Refining a minibinder against an HD/PDEase domain

A phenylalanine on one of the target's helices lies at the heart of this site, with a cluster of the binder's aromatic rings gathered around it. The target is an HD/PDEase domain-containing protein from Ignavibacteria, possibly a single domain of it, and its partner is a 78-residue minibinder. Every structure and binding outcome described here is computed rather than measured.

Target sequence: MIIQLAEEYSSKMLLERSPKHNTYHSLEHTREVVQSVIEIAHGELALPEELEIITIAAWFHDLGYVEKTTGHEEISAMFASNFLTNENYISSKIEKVVGCILATKVPQHPKNKLEKIMCDADLSHLGRRSFIERNNLFRTEFEHYFKRKLTESEWLIKSIEFVSQHNFFTDYAQRTFSDIQNENLALLQQQLDSLTQ

Starting binder sequence: QKKKYSSDSLDYLRESLKDFGFTDEQIEKLVKALQEDPEKFMDLVDKLEKESGIKQAGQLFYFLFFFFAAADVEDENQ

In silico complex, binder last:
């Protein structure tokens, strides 16, 4: 019940209020993160109550992008807190939802099991076969907002740095995503090498 | 055409850069560069990142994207 209400609320907000140029920070991205949270939570043997908390957090985690101001994590947490308060959700669970959303603020420093699951889900695309497609969507959105357009080699260098330096927090994510993360890194390096630089 | 970032946006930037491990001296150089020219800011970030050995440098790129997507910019100083 509460998860379905959170899904409906967040989906409506993203569809109605997201900027048109948010090719990466979209409803599709939020759905992928929700699916990733469920996968990682099962791998980490999460209790049903824990799964509920981090699934709600995933639905809300990027909702702050509908506002044009810094600190989207805090805005997302505020939307979640207000929604859950209006639904009479238990205040101690609201605090855990808020903590999971705030943990996605980079640089990520999750302090507990649920926060680690949330952080790994948020960046799980680094270790998935969809990475190149997702990274291209991110580039499109980035180039819309960023003051300087990057050359192909500059973008590849930044992407390689990101993929190569990222360490997943949960045991499940480390075991499950590391091989494909390394494959993605090799693909990026091949693309960079092909530019004769 | 240079633009003035709000004090709230600059404070958010300072706090986030400190979390990445930049020193206060580096942060103020970065803030000054940003207010002059975002391209100079990005060049200085790349230089200082390599010199400082900050952890999670890949996530710094995501942060900068988030910042530029959302930062308040004021064209007038009256």
């Amino acid at each position: 019940m509460i998860i379905q209400l959170a899904e409906e609320y967040s989906s409506k907000m993203l569809l109605e209020r997201s900027p048109k140029h948010n090719t990466y920070h979209s409803l599709e991205h939020t759905r992928e993160v929700v699916q990733s949270v469920i996968e990682i939570a099962h791998g980490e043997l999460a209790l049903p109550e824990e799964l509920e908390i981090i699934t709600i957090a995933a639905w809300f985690h990027d909702l702050g992008y509908v506002e044009k101001t810094t600190g989207h994590e805090e805005i997302s947490a505020m939307f979640a807190s207000n929604f859950l308060t209006n639904e009479n959700y238990i205040s101690s669970k609201i605090e855990k939802v808020v903590g999971c959303i705030l943990a996605t603020k980079v640089p990520q420093h999750p302090k507990n099991k649920l926060e680690k699951i949330m952080c790994d889900a948020d960046l799980s695309h680094l270790g998935r076969r969809s990475f190149i497609e997702r990274n291209n969507l991110f580039r499109t959105e980035f180039e819309h907002y960023f003051k300087r357009k990057l050359t192909e080699s500059e973008w590849l260098i930044k992407s390689i740095e990101f993929v190569s330096q990222h360490n997943f927090f949960t045991d499940y994510a480390q075991r499950t995503f590391s091989d494909i993360q390394n494959e993605n890194l090799a693909l990026l390096q091949q693309q960079l090498d092909s530019l004769t630089q | 055409q240079k633009k003035k970032y709000s004090s709230d946006s600059l404070d958010y930037l300072r706090e986030s850069l400190k979390d990445f491990g930049f020193t206060d001296e580096q942060i103020e150089k970065l803030v000054k560069a940003l207010q002059e020219d975002p391209e100079k800011f990005m060049d200085l970030v790349d230089k200082l990142e390599k010199e400082s050995g900050i952890k999670q440098a890949g996530q710094l790129f995501y942060f900068l994207f988030f910042f530029f997507a959302a930062a308040d910019v004021e064209d007038e100083n009256q």

The binder's fourth helix lies across that phenylalanine, Phe138, and supplies most of the interface, with help from the first and third helices. Each mutant is made from, and compared with, the best design so far, called the baseline.

The first mutant is Phe61Ile + Phe65His, both on the fourth helix. Binder Phe61 rests against target Phe138, Trp155 and Lys158, and Phe65 against target His25, Phe138, Glu141 and Phe142. With these mutations, predicted target binding is enhanced, and both enter the baseline. Ile61 meets target Phe142, Lys158 and Phe162, while His65 stays among aromatic rings and hydrogen bonds to target Glu141. Histidine plausibly suits this mixed patch by being both flat and polar, although either mutation could account for the gain.

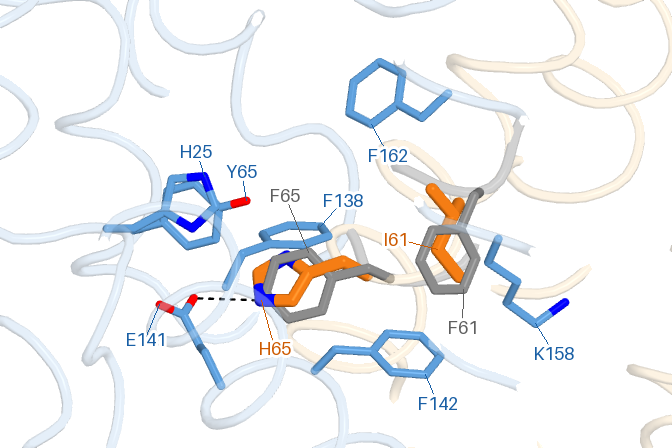
Phe61Ile and Phe65His, with old side chains in gray, new ones in orange, and target residues including Phe138, Glu141 and Phe142 in blue. These views use one predicted model apiece and draw its polar contacts as dashes; the text goes by what most predictions agree on, which may be fewer bonds.

Ser9Asn + His65Ile changes a first-helix serine that grazes target Thr70, and the histidine bonded to target Glu141. What the pair produces is weaker predicted binding, so it is set aside. Asn9 settles against target Thr70, and Ile65 keeps most of the histidine's neighbors but cannot form its hydrogen bond. Leaving the carboxylate without that partner is a likely cost.

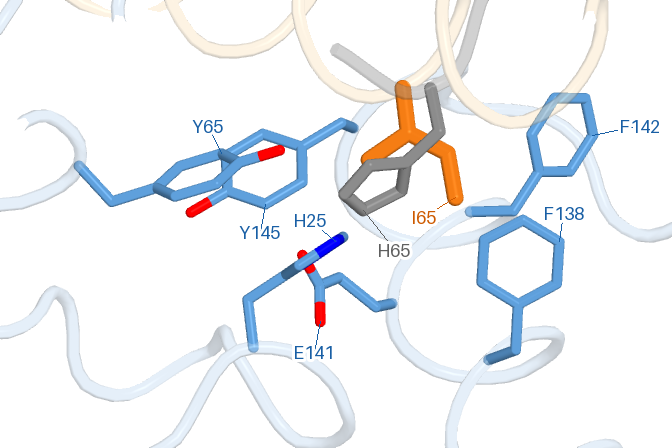
His65Ile beside target Phe138, Glu141 and Phe142.

Glu39Asp + Ala69Tyr alters a third-helix glutamate paired with target Arg148, and a fourth-helix alanine touching target Lys68 and Tyr145. Our model estimates that binding changes little, and the baseline stands. Asp39 keeps the salt bridge, and Tyr69 reaches target Pro19 and bonds to the backbone of target Tyr65. Binder Tyr12, however, loses contact with target Glu73 and Lys105, so gains and losses may cancel.

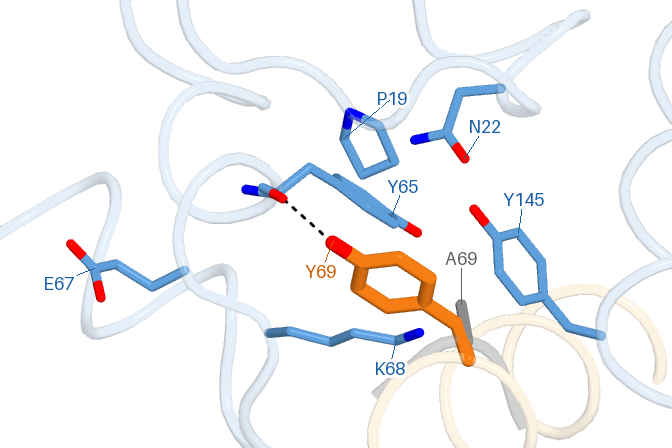
Ala69Tyr with target Pro19, Tyr65, Lys68 and Tyr145.

In Ala57Leu + Phe68Ser, the alanine begins the fourth helix and brushes target Glu161 and Gln165, while the phenylalanine lies against target Tyr145 and Phe146. In simulations of the complex, this mutant is predicted to bind less favorably than the baseline, and it is dropped. Leu57 makes a backbone hydrogen bond to target Gln165. Ser68 remains beside the same rings but offers far less nonpolar surface, which may explain the decline, as may binder Gln59 losing its hold on the side chain of target Gln108.

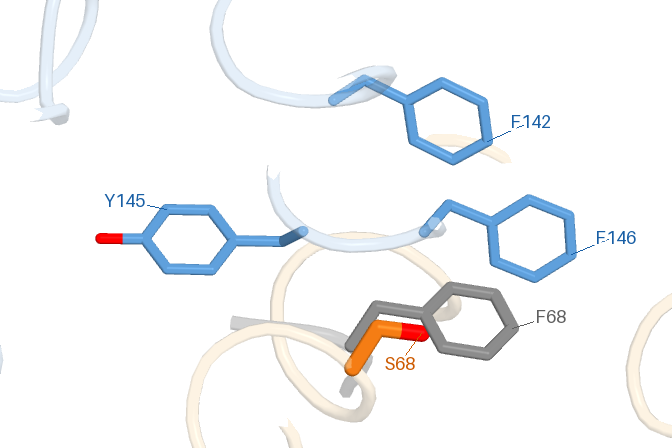
Phe68Ser facing target Phe142, Tyr145 and Phe146.

Glu49Ala + Phe66Asp replaces a third-helix glutamate close to target Glu161, and a fourth-helix ring contacting target His25, Tyr65, His72 and Val106. Were the binder to take on both, the predicted result would be a large improvement in binding, and they are carried forward. Ala49 has no lasting target contact, so a pairing of like charges disappears. Asp66 hydrogen bonds to target Tyr65 and His72, despite lying near the target's acidic Glu73. Relief of repulsion and a better match to polar groups are both reasonable explanations, and this mutant cannot separate them.

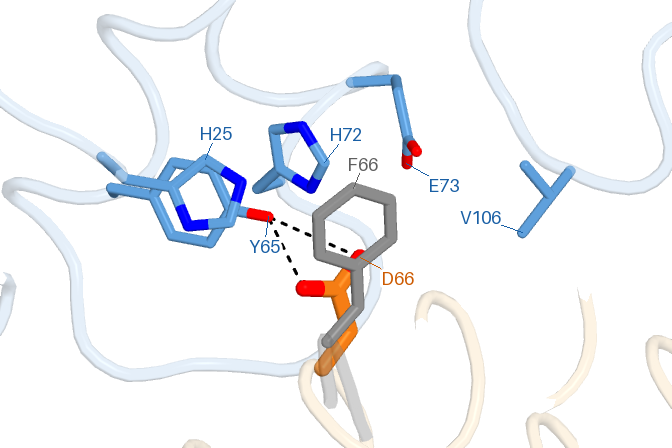
Phe66Asp among target His25, Tyr65, His72, Glu73 and Val106.

Next comes Ser9Asp + Tyr62Arg + Asp66Pro. Binder Ser9 skims target Thr70, and Asp66 holds the bonds just described. Binder Tyr62, on the fourth helix, touches target Tyr24, Val106, Phe138 and Phe162 and bonds to target His125. Predicted target binding is diminished, and the baseline is retained. Asp9 gains a salt bridge to target Lys68 and Arg62 bonds to target Tyr24 and His125, but Pro66 trades the aspartate's partners for target Thr69 and Thr70. The lost bonds, a proline within a helix, or a charge among nonpolar rings could each be responsible.

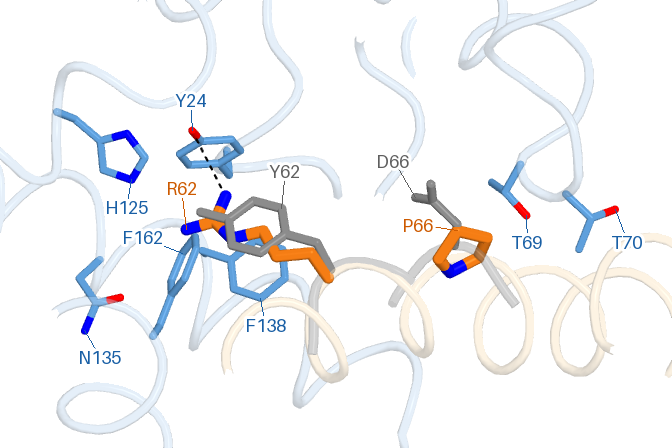
Tyr62Arg and Asp66Pro with target Tyr24, Thr69, Thr70, His125 and Phe138.

Gln26Asn + Glu39Asp + Gln59Met involves a second-helix glutamine with no stable target contact, the partner of target Arg148, and a fourth-helix glutamine that touches target Val106 and bonds to target Gln108. Our model estimates essentially unchanged binding, and none is adopted. Asp39 holds the salt bridge, while Met59 lies against target Val106, Gln108, Leu123 and Phe162. Added nonpolar contact appears to compensate for the hydrogen bonds given up.

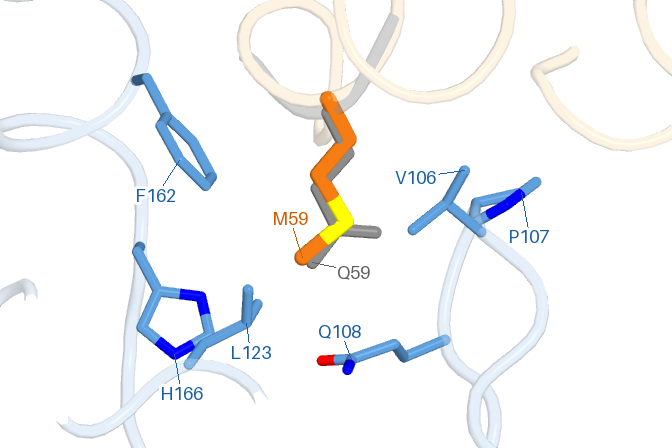
Gln59Met near target Val106, Gln108, Leu123 and Phe162.

Glu39Asp + Leu64Ala + Val73Glu shortens the same partner of target Arg148 and changes two fourth-helix residues: Leu64, which only grazes target Phe142, and Val73, which has no regular contact. In simulations, this mutant is predicted to bind more favorably than the baseline, which it replaces. Asp39 keeps its salt bridge and adds contact with target Phe146, while binder Ala64 and Glu73 engage the target no more than their predecessors. Since Glu39Asp also appears in two neutral mutants, the contacts do not clearly explain the gain.

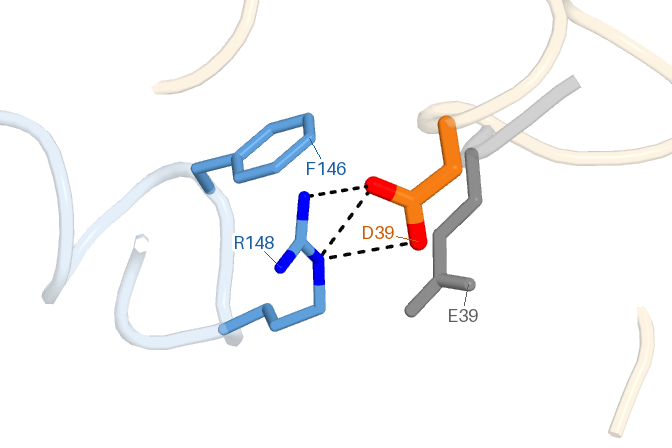
Glu39Asp beside target Phe146 and Arg148.

In Ser7Lys + Tyr62Phe, the first-helix serine has no settled partner, whereas the tyrosine sits among target Val106, Leu123, Phe138 and Phe162 and bonds to target His125. What the pair produces is practically unaltered predicted binding, and the baseline stays. Lys7 finds no partner either, and Phe62 keeps the nonpolar contacts without the hydrogen bond, suggesting that the hydroxyl contributes little.

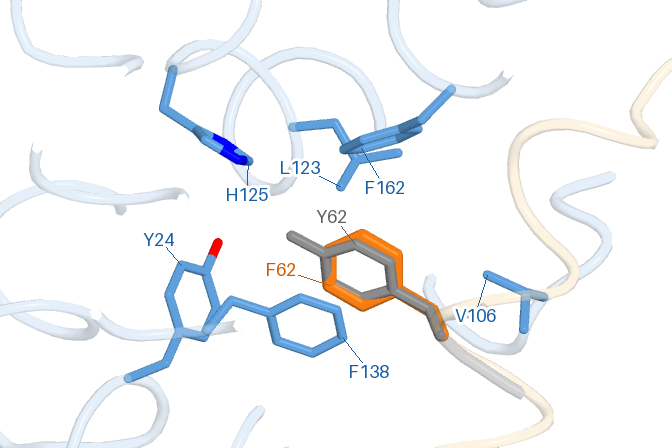
Tyr62Phe among target Val106, Leu123, His125, Phe138 and Phe162.

Ser7Lys + Gln26Asn + Tyr62Phe repeats those mutations and also shortens the unengaged second-helix glutamine. Our model estimates no appreciable change in binding, so this mutant is not kept. Phe62 has the same neighbors as in the preceding mutant, and comparing the two suggests that Gln26Asn is itself neutral.

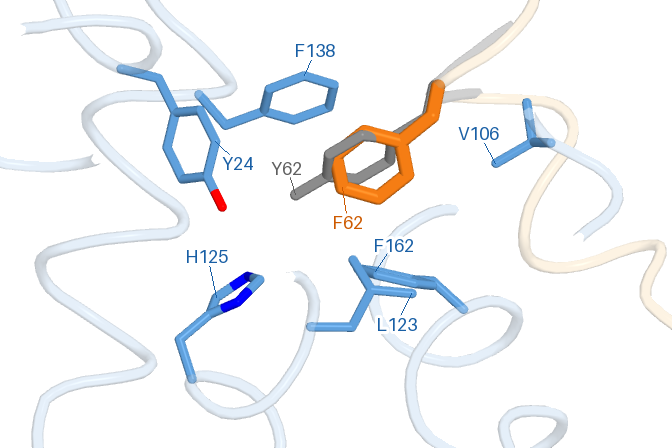
Tyr62Phe in the triple mutant, with target Leu123, His125, Phe138 and Phe162.

Gly58Tyr + Ala69Trp enlarges two small fourth-helix residues, a glycine whose backbone bonds to target Gln165 and the alanine against target Tyr145. In simulations, the mutant is predicted to bind about as favorably as the baseline, which remains in place. Tyr58 bonds to target His166, and Trp69 spreads over target Pro19, Tyr65, Glu67, Lys68 and Tyr145. These positions seem to have room for large rings, but a broader footprint does not by itself improve the prediction.

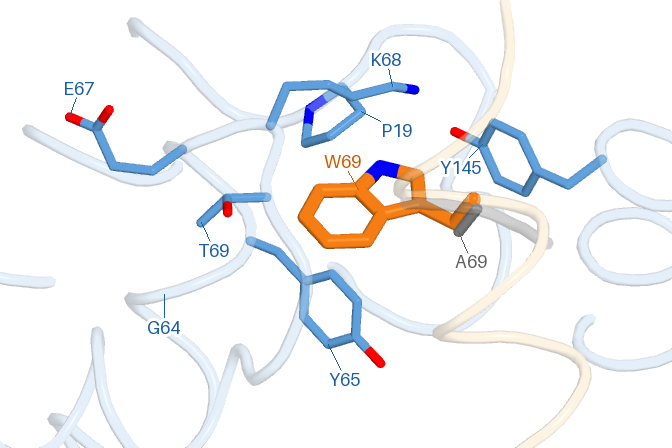
Ala69Trp with target Pro19, Tyr65, Glu67, Lys68 and Tyr145.

Tyr62Pro + Glu76Lys removes the ring lodged among target Val106, Leu123, Phe138 and Phe162, and reverses an unengaged charge near the binder's C terminus. Were the binder to take on both, the expected result would be little change in binding, and neither is retained. Pro62 touches only target Phe162, and Lys76 just reaches target Lys68. The contacts do not explain this tolerance, which cautions against assuming that a well-surrounded residue is essential.

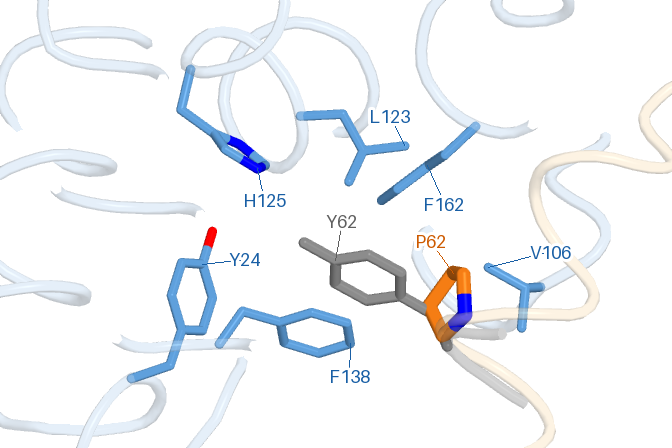
Tyr62Pro with target Val106, Leu123, Phe138 and Phe162.

Tyr12Gln + His65Ile replaces a first-helix ring lying on target Thr70, Gly71 and Lys105, together with the histidine bonded to target Glu141. Predicted target binding is diminished, and the mutant is discarded. Gln12 bonds to target Thr70 and the backbone of Gly71 but no longer reaches Lys105, and Ile65 again lacks the histidine's bond. A second decline involving His65Ile strengthens the case for histidine, although that mutation is not tested alone.

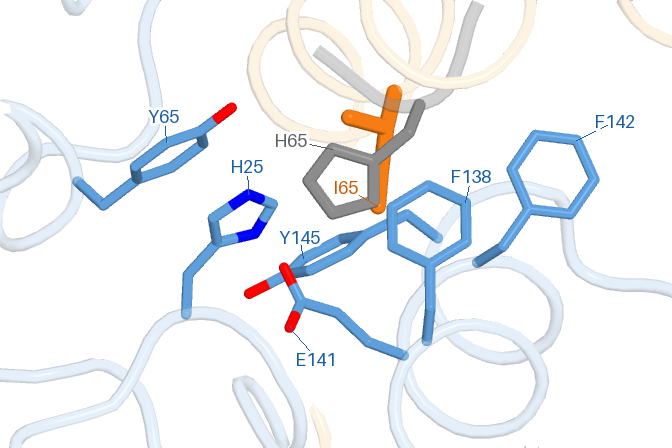
His65Ile near target Phe138, Glu141, Phe142 and Tyr145.

Ala57Leu + Ala69Ile adds branched side chains where one alanine bonds through its backbone to target Gln165 and the other touches target Tyr145. What this produces is weaker computed binding, leaving the baseline as it is. Leu57 keeps the backbone bond and leans on that glutamine, while Ile69 contacts target Tyr65, Lys68 and Tyr145. These contacts offer no clear cause. Ala57Leu is shared with an earlier unfavorable mutant, but the beta-branched isoleucine may also suit the helix less well than alanine.

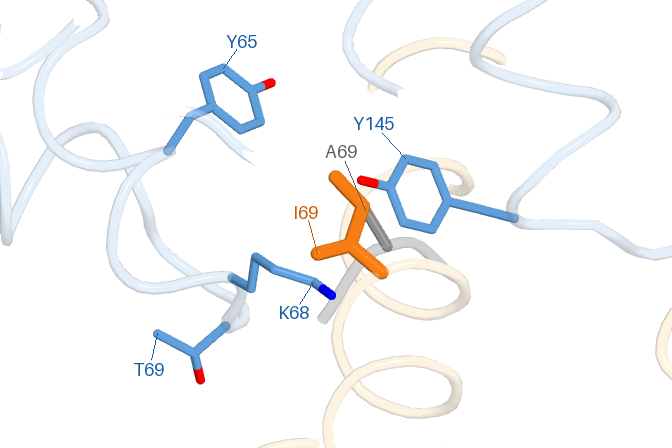
Ala69Ile beside target Tyr65, Lys68, Thr69 and Tyr145.

Tyr12Leu + Phe68His changes the ring on target Thr70, Gly71 and Lys105 and the ring on target Tyr145 and Phe146. Our model estimates that binding is greatly diminished, and both mutations are rejected. Leu12 retains only target Thr70. His68 keeps its aromatic neighbors, but binder Pro38 and Asp39 lose contact with target Phe146. Two separate patches probably weaken together, one through a shorter side chain and the other through a more polar ring.

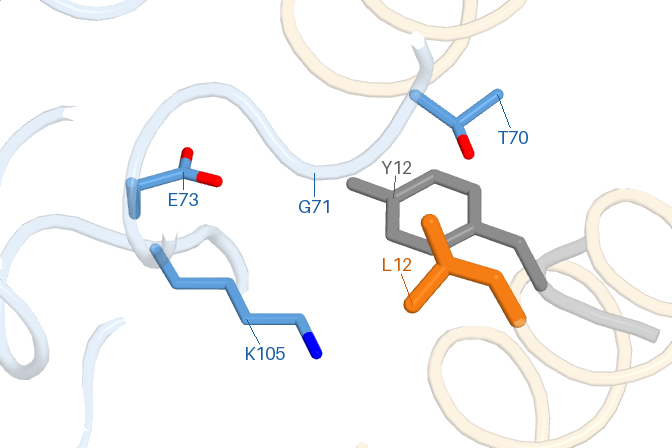
Tyr12Leu with target Thr70, Gly71, Glu73 and Lys105.

The best design overall therefore carries Glu39Asp + Glu49Ala + Phe61Ile + Leu64Ala + Phe65His + Phe66Asp + Val73Glu. It is predicted to bind far better than the starting binder, and its interface is modelled with confidence.

Final binder sequence: QKKKYSSDSLDYLRESLKDFGFTDEQIEKLVKALQEDPDKFMDLVDKLAKESGIKQAGQLIYFAHDFFAAADEEDENQ

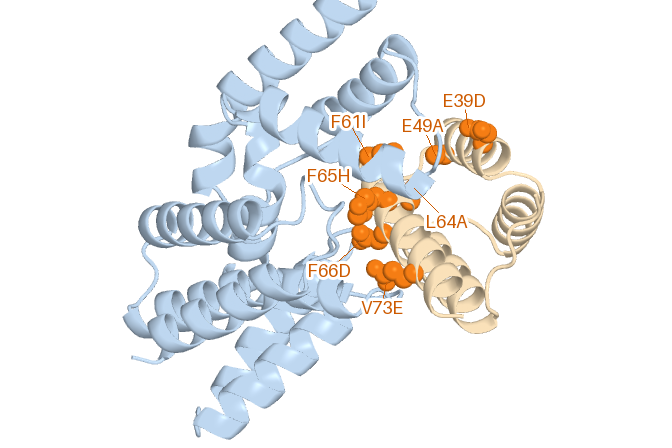
The whole final complex, with the target in pale blue, the binder in pale orange, and side chains that differ from the start as orange spheres.

Against this target, the predictions favor a fourth helix that combines nonpolar contact with well-placed polar groups. Binder Ile61 fits against target Phe138, Phe142 and Trp155, while binder His65 bonds to target Glu141 and binder Asp66 meets target Tyr65 and His72. On the flanks, they favor tyrosine at binder position 12, over target Thr70 and Gly71, and phenylalanine at 68, against target Tyr145 and Phe146. The best design also keeps an acid at 39 for target Arg148 and has a neutral residue at 49, where glutamate would approach target Glu161.

Binder positions 59 and 62 appear more permissive than their contacts suggest, and large rings at 58 and 69 are accepted without predicted benefit. The predictions argue against isoleucine at 65, loss of the ring at 12, and small or polar residues at 68, and more tentatively against leucine at 57 and proline at 66. Because the mutations come in groups, each of these preferences is an inference from combinations.